The target is a Bro-N domain-containing protein from Bacillales, possibly a single domain of it: MAAEQRLSQVLTKKLGYYVPISEIGYETIWFMKDEVDNKLIPPQIIEHLAQPIIANSASFTDADGNYYLVIIIEIGLPEPYEVWLVNDEIVSDFLGDVD

The starting binder is a nanobody, numbered sequentially rather than by an antibody scheme: QVQLVETGGGLVQPGGSLRLSCTASGFTFGDKYDNWVRQAPGKGLEWLSGIRVDSGTTYYADSVKGRFTISRDNAKNTLYLQMNSLQPDDTAVYFCAKLVRRRFGRFDIPYYRAYWGQGTQVTVSS

The site is a largely hydrophobic stretch of strands bordered by acidic residues. The nanobody's CDR3 covers much of it, with Y112 pairing backbone to backbone with target W30. Binder A97, L99, A114 and framework W116 gather around the same tryptophan. All structures and binding effects here are computed, not measured in a laboratory.

## R106I and D108G

The first mutant combines R106I and D108G in CDR3 and is a far better predicted binder, becoming the current lead. R106 rested against target Y67, whereas isoleucine settles onto target L69, I71 and L85, taking over the first two from binder F104. D108 had no stable contact, and glycine only grazes target D88. Between them, binder F107 gains packing against target K39 and I90 and a backbone hydrogen bond to D88. Isoleucine plausibly suits the greasy patch while glycine lets the loop adjust, but their contributions cannot be separated.

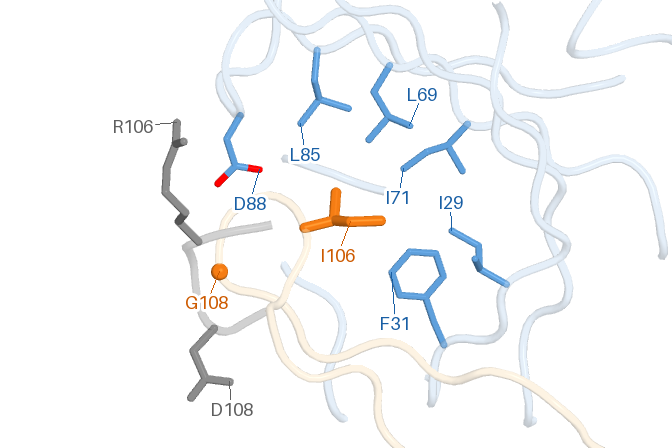
R106I and D108G near target L69, I71, L85 and D88, with the old binder overlaid on the new pose (old side chains gray, new orange, target blue). The close-ups each come from a single predicted structure, whose polar contacts are dashed; only those that persist from model to model count as bonds in the text.

## R103E and G105P

Adding R103E and G105P to CDR3 is expected to reduce affinity. Position 103 has no lasting contact either way. Where G105 brushed target D88, proline leans on Y67, and binder I106 shifts toward that tyrosine, leaving target L69 and I71. The stiffer backbone may misplace the isoleucine.

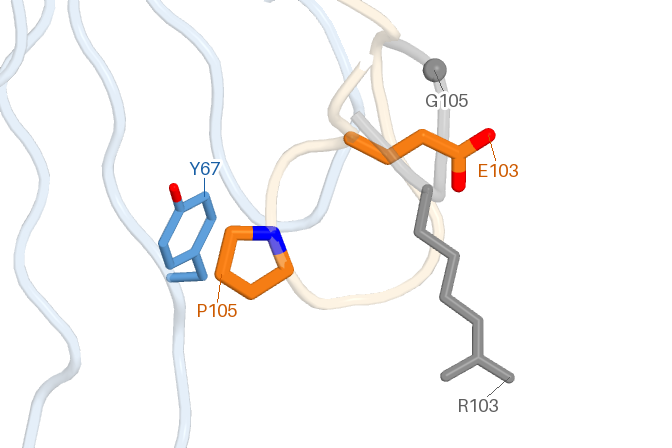
G105P and R103E with target Y67, the old binder overlaid on the new pose.

## Y33N and I109K

With Y33N in CDR1 and I109K in CDR3, the nanobody is a far poorer predicted binder. Y33 lay against target M32 and hydrogen-bonded to E35, while I109 nestled among target F31, V36, D37 and L40. The mutant cannot be placed reliably. Losing a ring and putting charge in a mostly hydrophobic niche could both contribute.

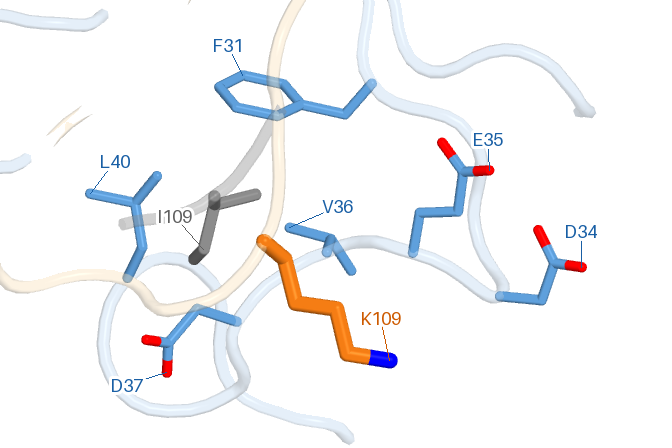
I109K among target F31, V36, D37 and L40.

## D54S and R103E

D54S in CDR2, paired with R103E in CDR3, is expected to reduce affinity sharply. Neither position holds the target before or after, so direct contacts offer no explanation. Elsewhere, binder R102 loses its salt bridge to target E27, and binder F104 replaces I106 on target L69 and I71, suggesting a rearranged loop.

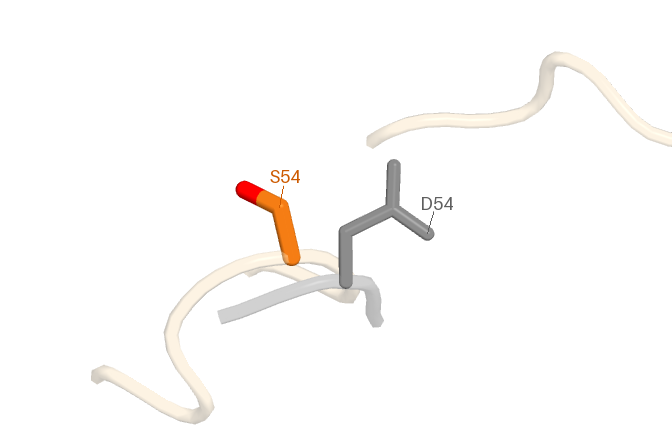
D54S, with no target residue close enough to draw.

## G105P and R113Y

The CDR3 mutations G105P and R113Y make a poorer predicted binder. Proline again meets target Y67, and tyrosine packs against target E27, which arginine only skimmed. Binder I106, however, leaves target L69 and I71, a loss that may outweigh the new contacts.

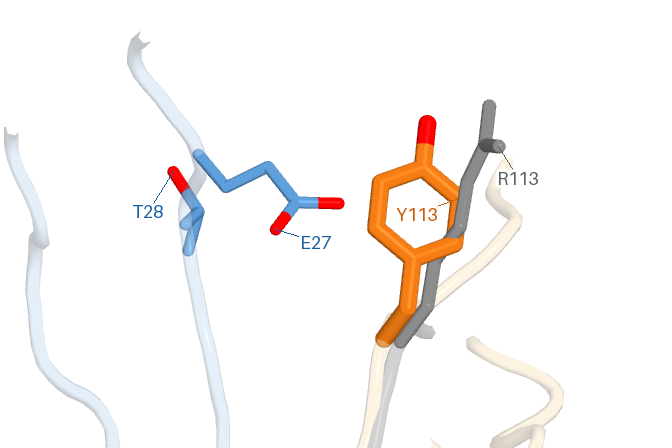
R113Y beside target E27 and T28.

## K32D and R113Y

Combining K32D in CDR1 with R113Y is expected to reduce affinity. Position 32 engages the target in neither form, and Y113 merely brushes target E27 and T28. The cost may be indirect: binder R52 loses its salt bridge to target D34, while binder A97 and I106 part from target W30 and L69, respectively.

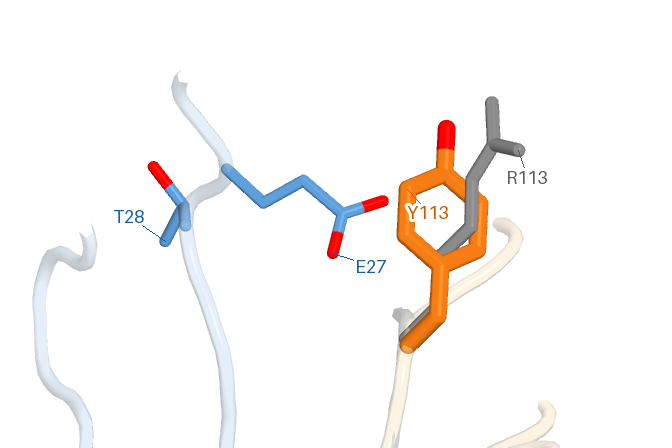
R113Y in this mutant, with target E27 and T28.

## R52K and R113Y

This mutant joins R52K in CDR2 to R113Y and is a poorer predicted binder. Lysine keeps the positive charge but not the salt bridge to target D34. Y113 rests on target E27, yet binder I106 loses its whole hydrophobic patch. Every mutant with R113Y so far trails the current lead, though none tests it alone.

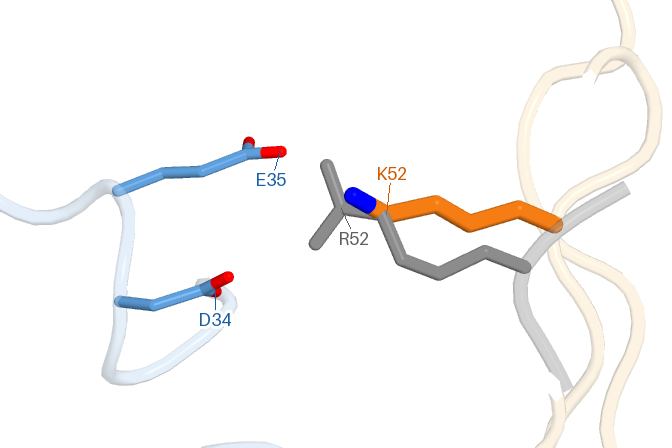
R52K near target D34 and E35.

## Y59R and I106H

Y59R in CDR2 and I106H in CDR3 are expected to reduce affinity greatly. Position 59 only grazes target Q51 either way. Histidine gives up isoleucine's hold on target L69, I71 and L85 for a faint touch on D88, and binder F107 loses target K39, I90 and its hydrogen bond to D88. A polar ring seems ill suited to the aliphatic patch.

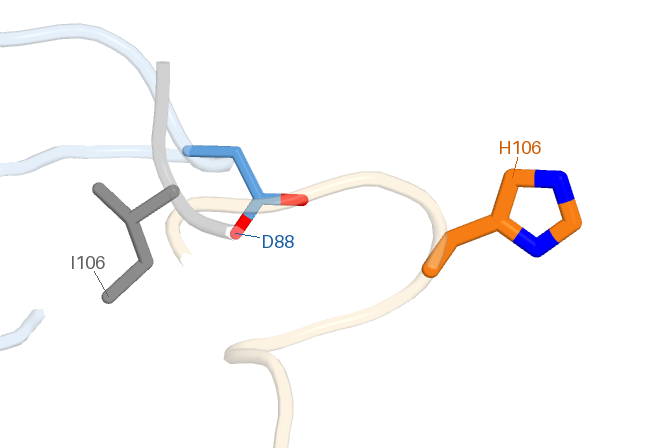
I106H with target D88, the old binder overlaid on the new pose.

## Y112H and A114H

Introducing Y112H and A114H into CDR3 gives a far poorer predicted binder. Besides pairing with target W30, Y112 packed against W30 and M32 and hydrogen-bonded to E35. A114 also sat against W30. No trustworthy pose emerges, but histidine may be too short at 112, too bulky at 114, or both.

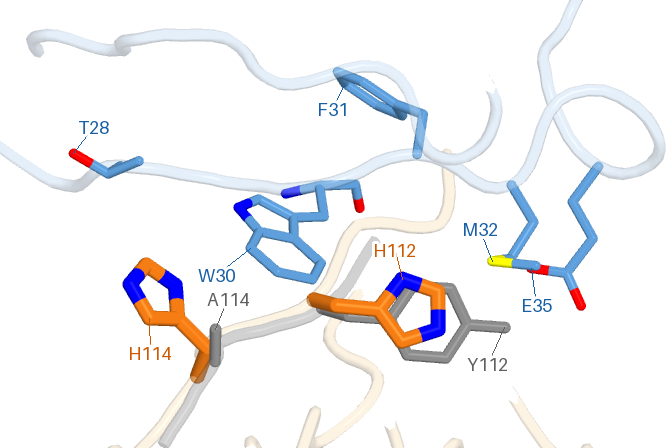
Y112H and A114H around target W30, M32 and E35.

## G30N and S55T

G30N in CDR1 and S55T in CDR2 are expected to enhance affinity, and this mutant becomes the current lead. Neither position makes a stable target contact before or after, and binder R52 even loses its salt bridge to target D34. The contacts do not explain the gain.

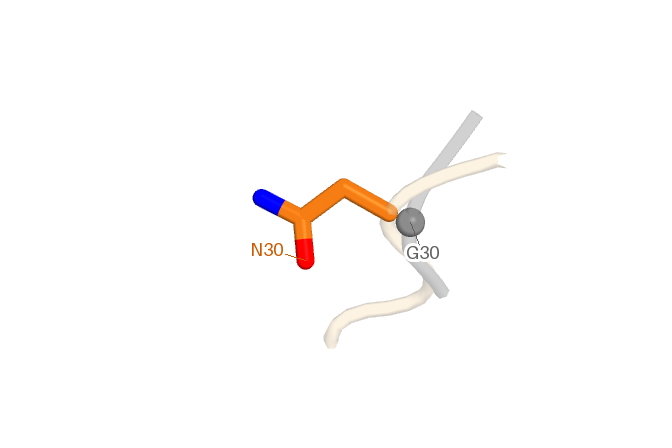
G30N, with no target residue near enough to show.

## D31S and I106G

A mutant carrying D31S in CDR1 and I106G in CDR3 is a far poorer predicted binder than the new lead. Binder position 31 stays unengaged. Glycine has no side chain to cover target L69, I71 and L85, and only skims D88. Binder F107 also loses target K39 and its hydrogen bond to D88. As with histidine, replacing I106 appears to unsettle its neighbor.

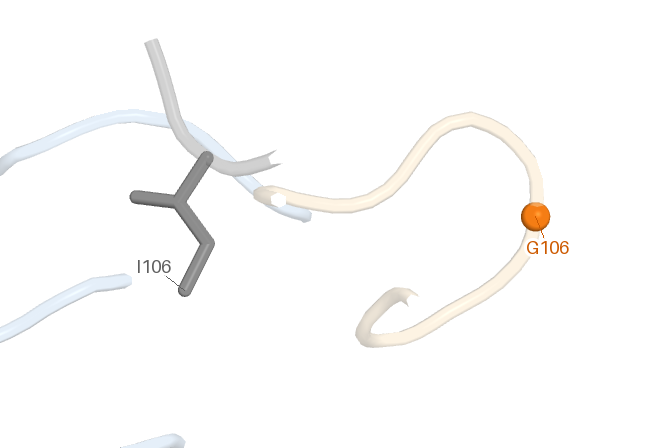
I106G, with the old binder overlaid on the new pose and no target residue close enough to draw.

## L99Y and R102H

Together, L99Y and R102H in CDR3 are expected to reduce affinity steeply. L99 lay against target W30, and R102 formed a salt bridge with target E27. The new pose is too uncertain to read. Tyrosine may crowd the tryptophan, and mostly neutral histidine is a weak partner for glutamate.

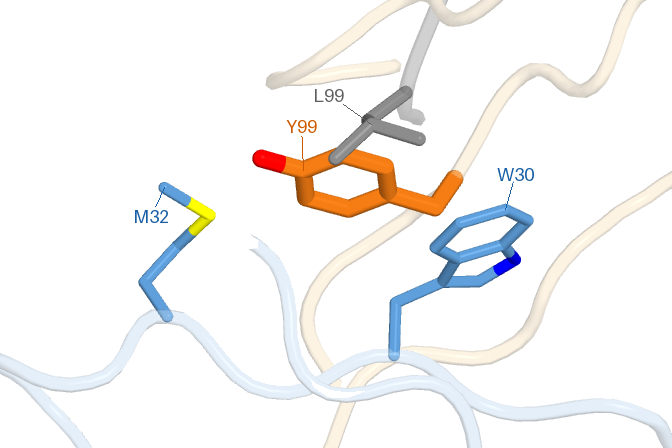
L99Y beside target W30 and M32.

## Y59R and I109R

Y59R in CDR2 with I109R in CDR3 yields a far poorer predicted binder. Both residues at 59 pack against target Q51. R109 lies along acidic target E35 and D37, abandoning isoleucine's contacts with F31, V36 and L40. Binder I106 moves onto target F31 and L40 and deserts its own patch, suggesting that the charge pulls the loop out of position.

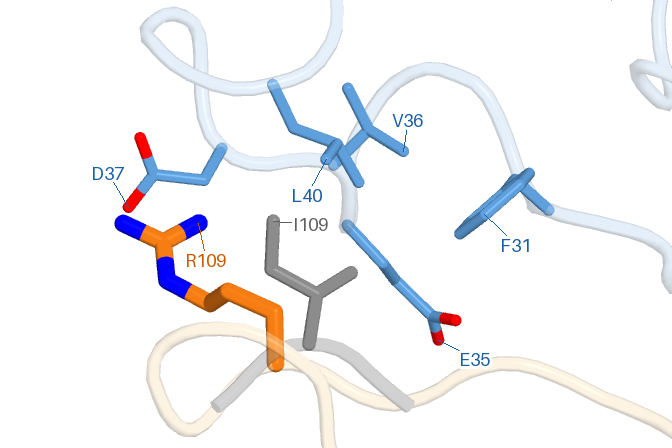
I109R with target F31, E35, V36, D37 and L40.

## L99K and Y111L

The CDR3 pair L99K and Y111L is expected to reduce affinity severely. L99 touched target W30, while Y111 covered target I29 and F31. The mutant has no dependable placement. Added charge beside the tryptophan, or the loss of a broad aromatic face, could be responsible.

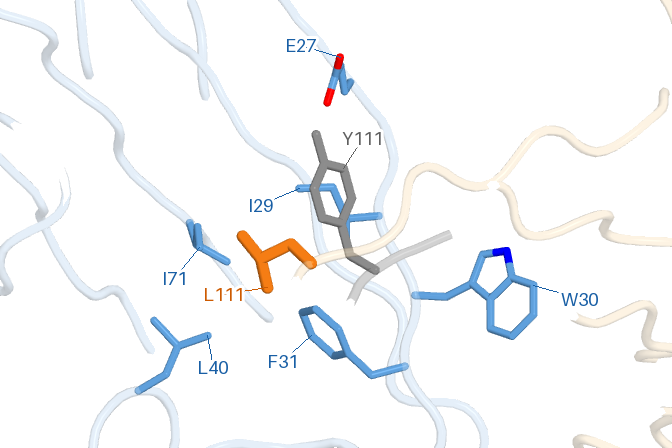
Y111L near target I29, W30 and F31.

## F107N and G108S

With F107N and G108S in CDR3, the mutant is a far poorer predicted binder. F107 held target K39, I90 and D88, and G108 brushed D88, but neither replacement keeps a stable contact. Binder I106 also slips off target L69 and I71. The loop may need the phenyl ring, glycine's flexibility, or both.

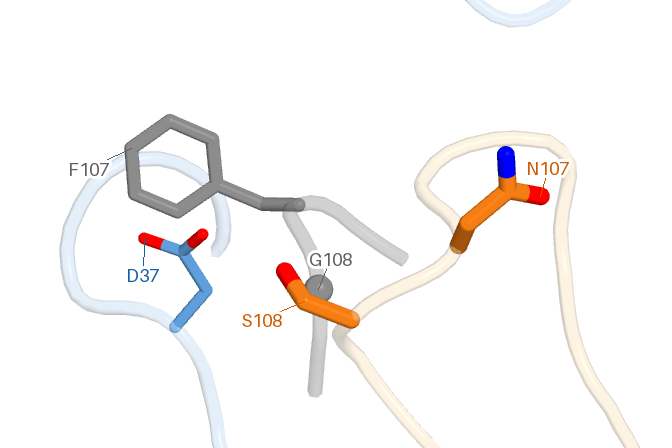
F107N and G108S with target D37, the old binder overlaid on the new pose.

## Y59P and I109Q

Y59P in CDR2 and I109Q in CDR3 are expected to reduce affinity greatly. Proline loses tyrosine's contact with target Q51, as does binder framework W47. Glutamine retains packing against target F31, V36 and L40 and adds hydrogen bonds to the backbone of E35 and D37, yet binder I106 loses target I71 and L85. The extra bonds apparently cannot offset the disruption, which either mutation could cause.

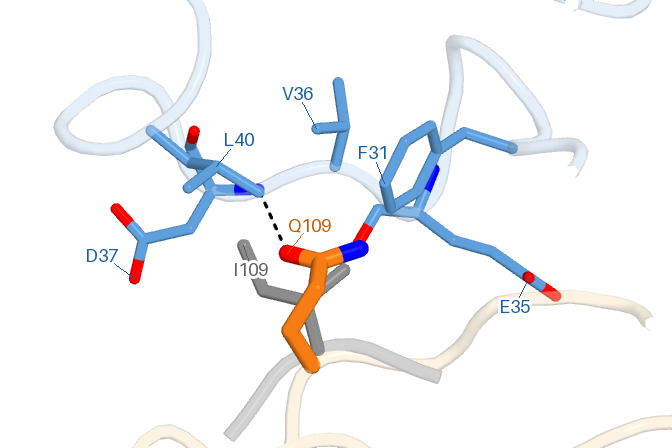
I109Q among target F31, E35, V36, D37 and L40.

## What the target wants

The best design carries R106I, D108G, G30N and S55T, and is a far better predicted binder than the starting nanobody: QVQLVETGGGLVQPGGSLRLSCTASGFTFNDKYDNWVRQAPGKGLEWLSGIRVDTGTTYYADSVKGRFTISRDNAKNTLYLQMNSLQPDDTAVYFCAKLVRRRFGIFGIPYYRAYWGQGTQVTVSS

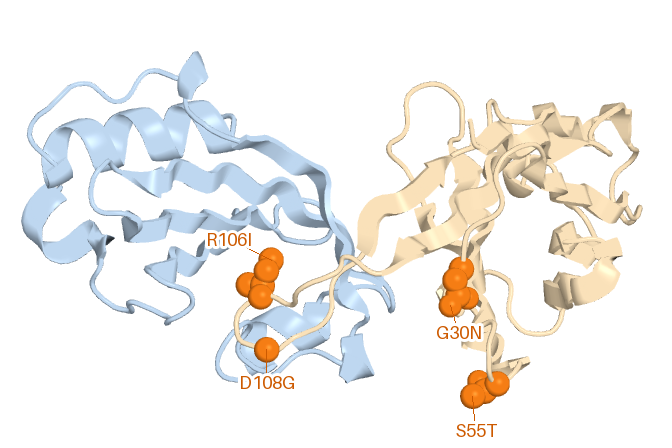
The final complex, with the target pale blue, the binder pale orange and the mutated side chains as orange spheres.

The predictions favor a CDR3 that lays hydrophobic side chains across the site. They prefer aliphatic I106 on target L69, I71 and L85, aromatic F107 against target K39 and I90, a flexible glycine at 108, and nonpolar I109 among target F31, V36 and L40.

They also favor keeping binder L99, Y112 and small A114 around target W30, with the rings of Y111 on target I29 and F31 and Y33 on target M32. At the acidic edge, binder Y33 and Y112 hydrogen-bond to target E35, and R102 pairs with target E27. Binder N30 and T55 are favored together, for no evident structural reason.

Because the mutations come in pairs, these preferences at single positions are inferences. Still, the predictions argue against polar or charged replacements at the hydrophobic anchors, glycine at 106, proline at 105 and extra bulk near target W30. Above all, they disfavor gaining new contacts at the price of lifting I106 off its patch.